User: The target is a DUF2917 domain-containing protein from Oxalobacteraceae, possibly just one domain of it.

Target sequence: MKNIVAHDFLVLQPRQLISVSADVALTMQIDNGCVWVTIEGDNEDYWLFGGDTLALIAGRHVVIEADKVFSRIDFLPSLQLADRQCMPIPVASSDVEALADY

Starting antibody Fv, with heavy (HC) and light (LC) chains each numbered sequentially: VH: EVQLVESGGGLVQPKGSLKLSCAASGFNFEKYDMNWVRQAPGKGLEWVARISRISGETVTYYADSVKDRFTISRDDSQSMLYLQMNNLKTEDTAMYYCVRSSEFYWGQGTSVTVSS VL: DIQMTQSPASLSASVGETVTITCRASGNINDQLAWFQQKQGKSPQLLVYNAQYLADGVPSRFSGSGSGTQYSLKINSLQPEDFGSYYCQHFYDYPYTFGGGTKLEIK

A model of the two together, with the target as the first chain:
Amino acid sequence: MKNIVAHDFLVLQPRQLISVSADVALTMQIDNGCVWVTIEGDNEDYWLFGGDTLALIAGRHVVIEADKVFSRIDFLPSLQLADRQCMPIPVASSDVEALADY
Amino acid sequence: EVQLVESGGGLVQPKGSLKLSCAASGFNFEKYDMNWVRQAPGKGLEWVARISRISGETVTYYADSVKDRFTISRDDSQSMLYLQMNNLKTEDTAMYYCVRSSEFYWGQGTSVTVSS
Amino acid sequence: DIQMTQSPASLSASVGETVTITCRASGNINDQLAWFQQKQGKSPQLLVYNAQYLADGVPSRFSGSGSGTQYSLKINSLQPEDFGSYYCQHFYDYPYTFGGGTKLEIK
């Protein structure tokens, strides 16, 4: 199970499945693609598209599965990114892990 | 079963105000981003506003045509979405739909007519 | 803002024909596009997500295609239940604009 921290991202191939958890509350935001998400203790399956957000509770096991399309997911701090598309990214957030080769 | 039921539409004069409601049921309302979309009579669809939850904070987005006049809000404890519409114009005349972002569930709509 | 130009605005066709509806975006939307069907007097329903993938329960005679700024919805072998209005919408960047719509009528 992969531990996720603020400003991490995932890139999933079609039908790829990954299990994650975070030590702190985060917001998952789908940058592009389509994913299915299940959360420990929640009996809904969440089907999320680009632009959708989902709150993550600290310590919960989360399963993320890409649907039929390449998908990128960003993990945002619990403090606001209220106008992400219209605001410059703070200098600290420019340290978001970006592994181009995986 | 997912249900979205809009209410609060009606006839209102220009520069008037109206508050729309959307009652949600059958899903974990607090986990979903929600939208309002409108359709003028005989016309196409126009996205109006969206409300997201980011770690206990609400984030709102608006179409330019309604910015500073409309306010989207939600009450997660009651599973209600709202649209406060102020300074209404005749071009705001439309059917207003409540839309859940994920899986794109649409309500039946509530009609707003702005006429002098 | 990204504008969606949808064409044609209206289209007449017979049952059994194949039709194509197009949407052009004023900027790259990276396949973040959905197609909706709206039957008269009803709310819209999702047909296609992420440009090419069919929503659950949508017949395989529907197909989406395109990339970048150019996208199409194709309906093979039209059935009586396919007549109505069709809309594209992008969700790449706010505002999430719709195309102008295409009214598909029986000839």

Every structure and outcome here is a computed prediction, not a measurement.

What does LC D93->K do? This CDR-L3 aspartate has no stable contact with the target.

Reply: The charge reversal is predicted to be deleterious. The mutant has no reliable pose, and with no known contact to lose, the cause is unclear.

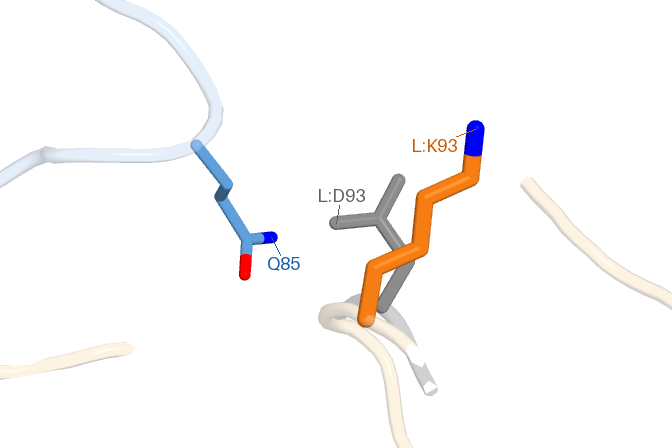
LC D93->K overlaid on the template pose, with the old side chain gray, the new one orange and target Q85 blue. Dashes in these pictures mark polar contacts in a single prediction; the description keeps to bonds found in a majority of the models.

User: What about LC Y53->F in CDR-L2? The tyrosine lies against target K68 and V69 and hydrogen-bonds to the K68 backbone.

Reply: Predicted affinity rises, and this mutant becomes the template. Phenylalanine keeps only the K68 contact. The hydroxyl appears dispensable, perhaps because its hydrogen bond does not repay the cost of shedding water.

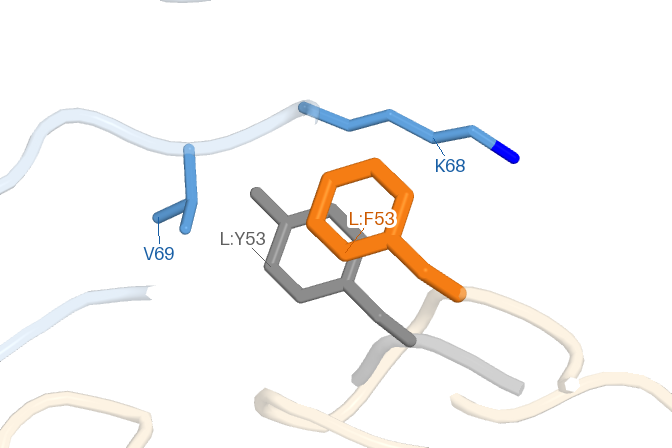
LC Y53->F with target K68 and V69.

User: HC F104 in CDR-H3 rests against target F49. How does HC F104->E fare?

Reply: It is a large predicted loss, with no dependable pose. A carboxylate is probably costly to bury beside an aromatic patch.

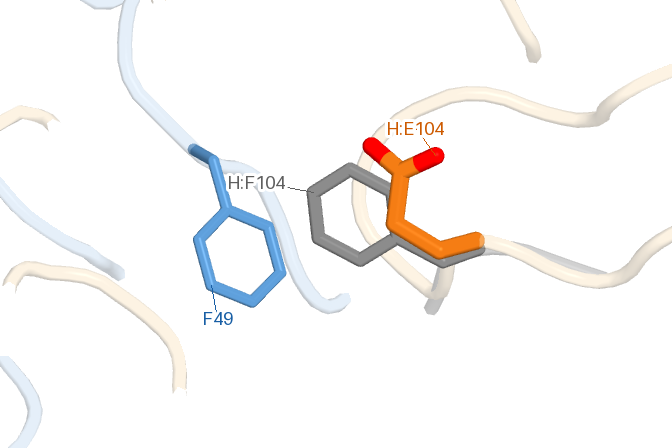
HC F104->E overlaid on the template pose, with target F49.

User: And LC F53->L, replacing the ring that touches target K68?

Reply: Predicted affinity falls sharply, and the complex cannot be placed with confidence. Hydrophobicity alone seems insufficient, as a flat ring may fit along the lysine better than branched leucine.

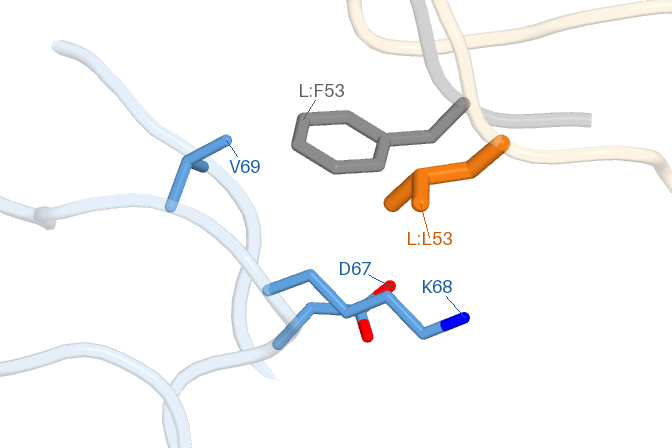
LC F53->L with target D67, K68 and V69.

User: Framework residue LC Y49 contacts target C34, W47, F49 and D67, and hydrogen-bonds to D67. What happens with LC Y49->Q?

Reply: The mutant is far inferior by the score, and its pose is uncertain. Glutamine can form hydrogen bonds, but probably cannot replace a broad ring that meets four residues.

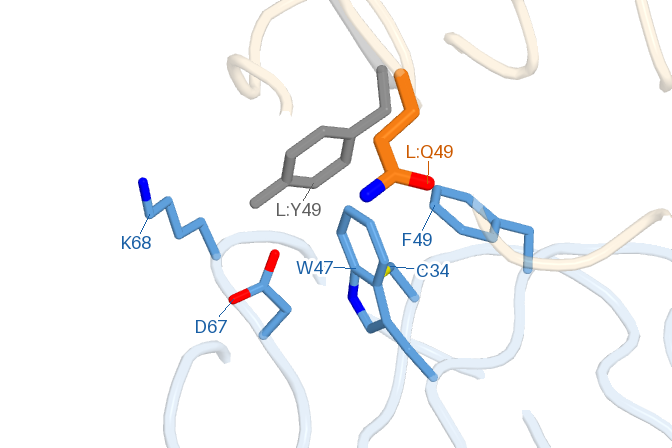
LC Y49->Q overlaid on the template pose, with target C34, W47, F49, D67 and K68.

User: How about LC Q32->T in CDR-L1, where the glutamine sits against target N32?

Reply: This is predicted to be strongly deleterious, leaving no trustworthy binding mode. The shorter, branched threonine may fail to reach across to the target.

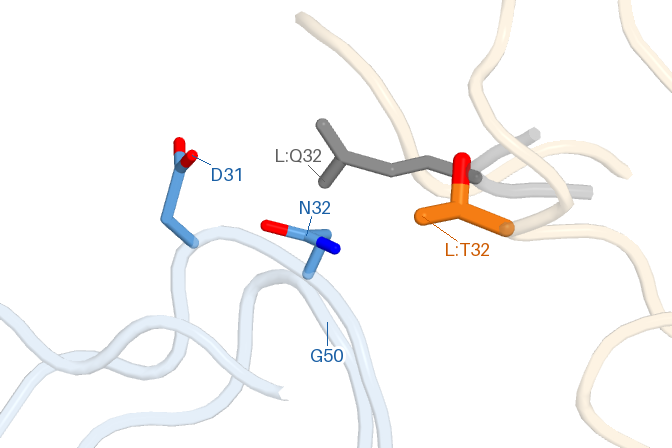
LC Q32->T with target D31, N32 and G50.

User: LC Y96 in CDR-L3 only grazes target G50 and G51. What comes of LC Y96->S?

Reply: A large predicted loss follows, with no well-defined pose. Such light contacts hardly explain it, though the ring may support the neighboring loops where HC and LC meet.

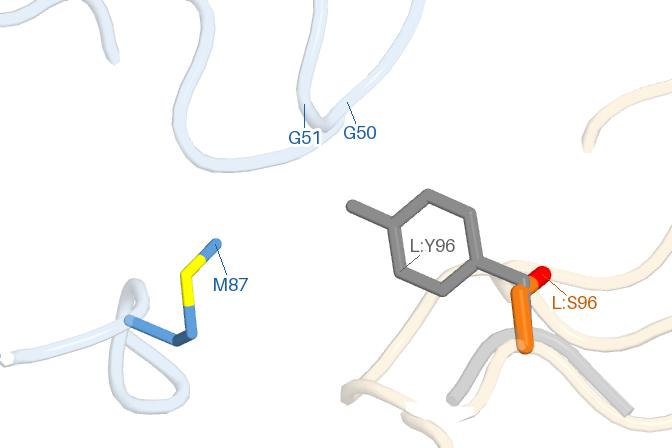
LC Y96->S overlaid on the template pose, with target G50, G51 and M87.

User: What of LC Y49->F? The tyrosine bonds to target D67 and touches C34, W47 and F49.

Reply: Predicted affinity drops steeply, and no reliable pose emerges. Only the hydroxyl is removed, which points to the D67 hydrogen bond as important. Together with the glutamine mutant, this suggests the site needs both ring and hydroxyl.

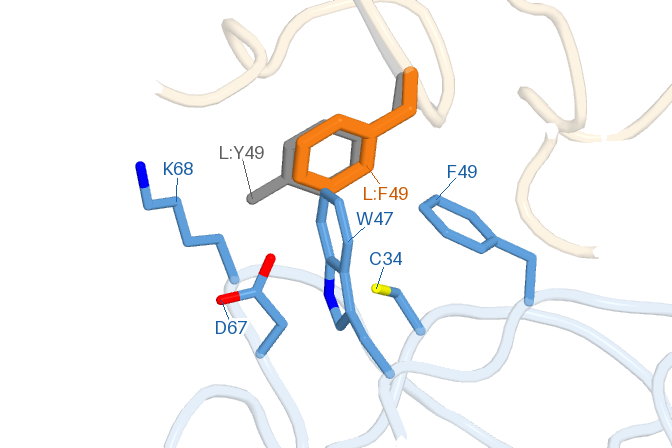
LC Y49->F overlaid on the template pose, with target C34, W47, F49, D67 and K68.

User: In CDR-H2, HC S55 hydrogen-bonds through its backbone to target T27, bonds to the P77 backbone, and touches S78 and L81. What does HC S55->F do?

Reply: It is predicted to be neutral, so the template keeps serine. The pose shifts and the ring settles against target A25 and S78. LC Q32 and N50 gain hydrogen bonds to the backbone of target D31 and G33, respectively, while HC I54 leaves target T53. These gains and losses may cancel.

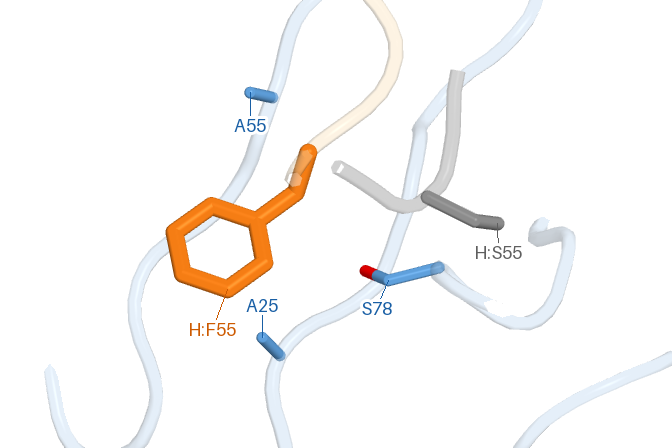
HC S55->F with target A25, A55 and S78, the old binder overlaid on the new pose.

User: And LC F53->E, where the phenylalanine lies along target K68?

Reply: By the score it is much inferior, and it lacks a credible pose. Glutamate could in principle pair with the lysine, but it gives up the ring and may be repelled by target D67.

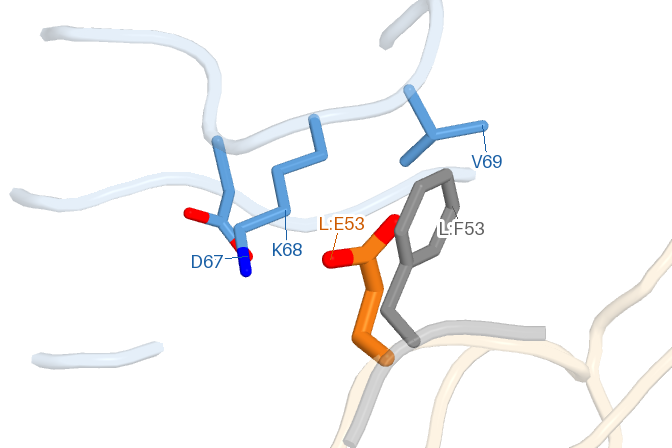
LC F53->E overlaid on the template pose, with target D67, K68 and V69.

User: What about HC F104->T, at the ring touching target F49?

Reply: That is a predicted gain, and it enters the template. In a shifted pose, the threonine and HC S102 both contact target W47, although HC E103 now sits near the like-charged target D52. A small, uncharged side chain may let the loop settle against the tryptophan without the burial cost of glutamate.

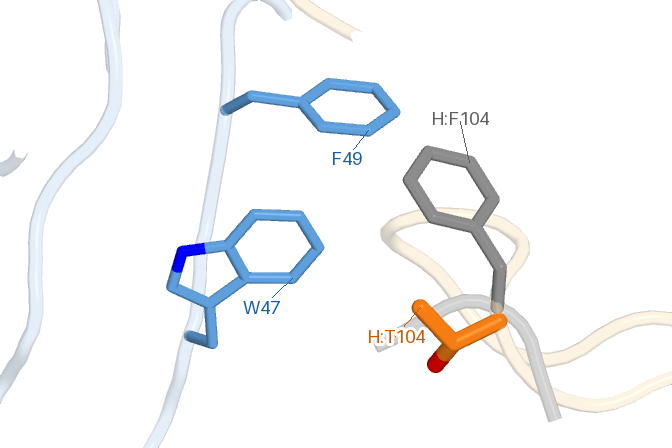
HC F104->T with target W47 and F49.

User: HC S52 in CDR-H2 just brushes target T53. How does HC S52->G turn out?

Reply: The predicted loss is large. Glycine makes no lasting contact, though LC L46 gains one with target F49. The contacts do not account for the result; glycine may make the loop too flexible.

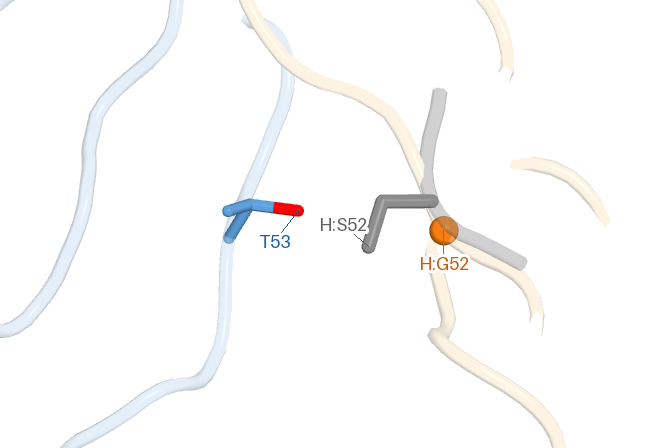
HC S52->G with target T53.

User: HC E103 in CDR-H3 leans on target F49, close to target D52. What happens with HC E103->R?

Reply: The mutation is predicted to be beneficial and is carried forward. Arginine only skims F49. As the pose shifts, LC F91 meets target G50, while HC S102 loses its contact and backbone hydrogen bond with target W47. No salt bridge appears for the arginine, so relief of repulsion with D52 is the likelier reason.

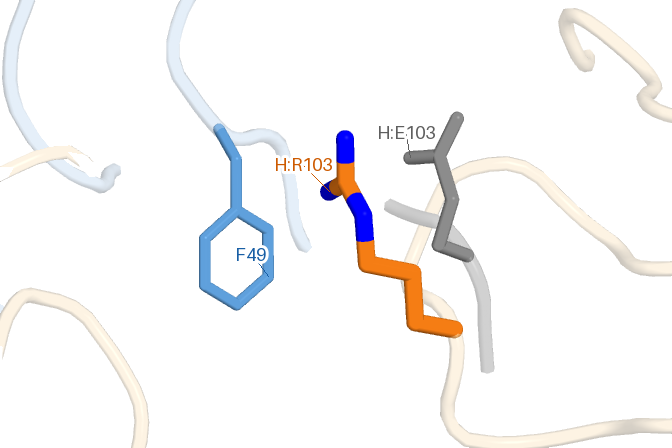
HC E103->R with target F49.

User: And LC A55->M in CDR-L2, where alanine makes no consistent target contact?

Reply: This mutant is superior by the score and becomes the template. Methionine reaches target W47, and its flexible, nonpolar chain probably fills space beside the indole that alanine leaves open.

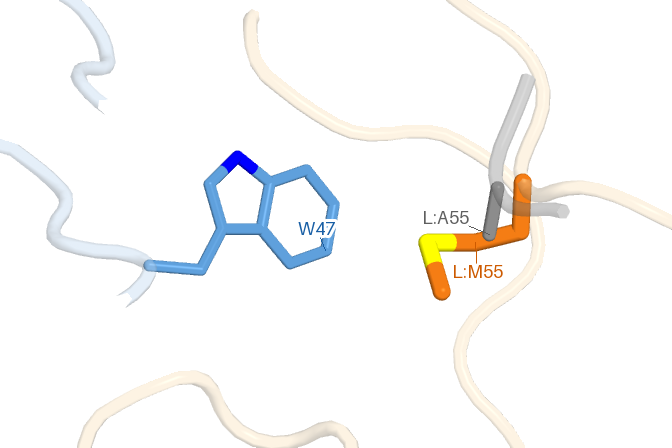
LC A55->M with target W47.

User: HC Y32 in CDR-H1 hydrogen-bonds to target E44 and nestles against E44 and Y46. What does HC Y32->I do?

Reply: Predicted affinity falls a long way. The pose moves, and isoleucine only grazes target Y46 and T53. HC N28 loses its backbone bond to target E44, and HC K31 leaves target Y46 and L54. New hydrogen bonds from HC R103, LC Q32 and LC L54 do not compensate, suggesting that the tyrosine anchors CDR-H1.

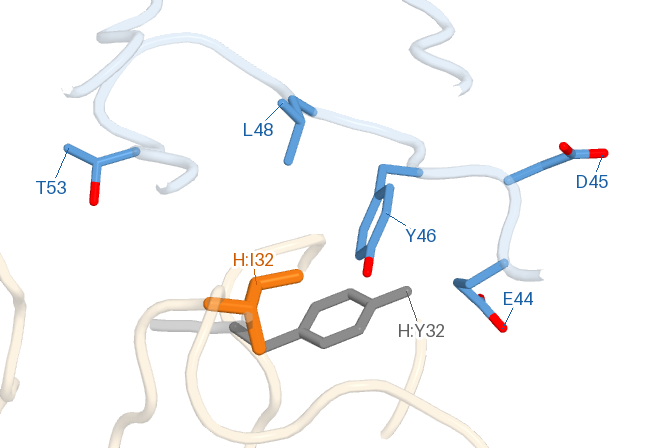
HC Y32->I with target E44, D45, Y46, L48 and T53.

User: How about HC Y32->P, replacing that same partner of target E44 and Y46?

Reply: It is inferior by the score, though less so than isoleucine. In a shifted pose, proline contacts target Y46 and L54, and HC N28 loses its hydrogen bonds to target E44 and Y46. HC F27 reaches target E44, while HC K31 gains a salt bridge with target D42 and a backbone bond with target A55. These may soften the loss, but neither replacement supplies tyrosine's bond to E44.

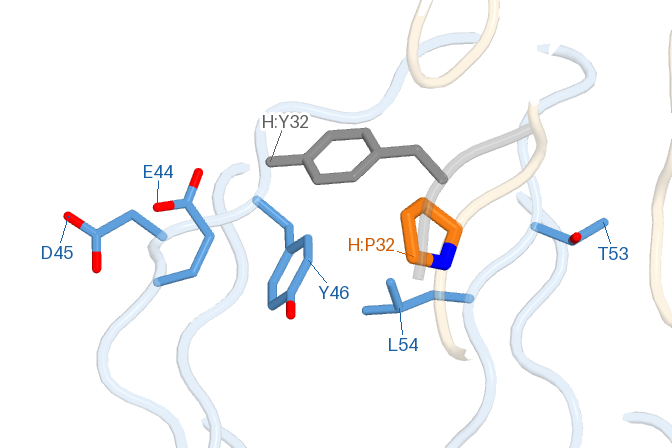
HC Y32->P with target E44, D45, Y46, T53 and L54.

User: Which design is best overall?

Reply: It carries LC Y53->F + HC F104->T + HC E103->R + LC A55->M. It is far superior to the start by the score, and its interface is predicted with confidence.

Final sequences: VH: EVQLVESGGGLVQPKGSLKLSCAASGFNFEKYDMNWVRQAPGKGLEWVARISRISGETVTYYADSVKDRFTISRDDSQSMLYLQMNNLKTEDTAMYYCVRSSRTYWGQGTSVTVSS VL: DIQMTQSPASLSASVGETVTITCRASGNINDQLAWFQQKQGKSPQLLVYNAQFLMDGVPSRFSGSGSGTQYSLKINSLQPEDFGSYYCQHFYDYPYTFGGGTKLEIK

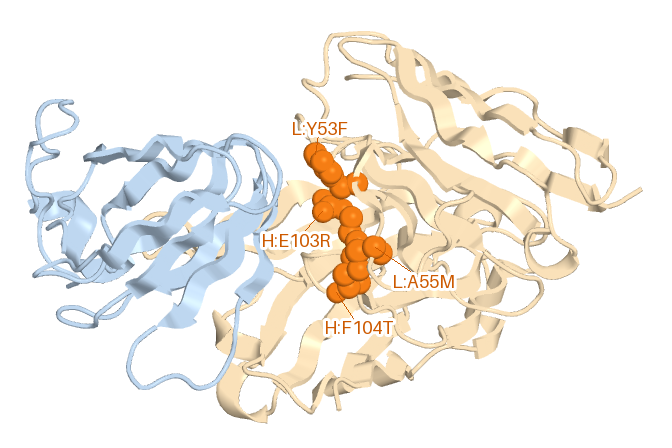
The whole final complex, with the target pale blue, the binder pale orange and the mutated side chains as orange spheres.

User: What does this target want from a binder?

Reply: The predictions favor covering the target's aromatic W47 and F49 with uncharged side chains: methionine at LC 55, threonine at HC 104, and tyrosine at LC 49, whose hydroxyl also bonds to target D67. They favor a ring at LC 53 against target K68, preferably phenylalanine, tyrosine at HC 32 for target E44 and Y46, and glutamine at LC 32 for target N32. Near target D52, arginine is preferred over glutamate at HC 103.

The modelled interface also rests on hydrogen bonds from HC N28 and D33, and on salt bridges from HC R50 to target D52 and HC R100 to target E44, though no mutant tests these. HC 55 tolerates serine or phenylalanine.

The predictions disfavor glutamate at HC 104 or LC 53, lysine at LC 93, and trimming LC Y96 or HC S52, even though those two residues make little contact with the target.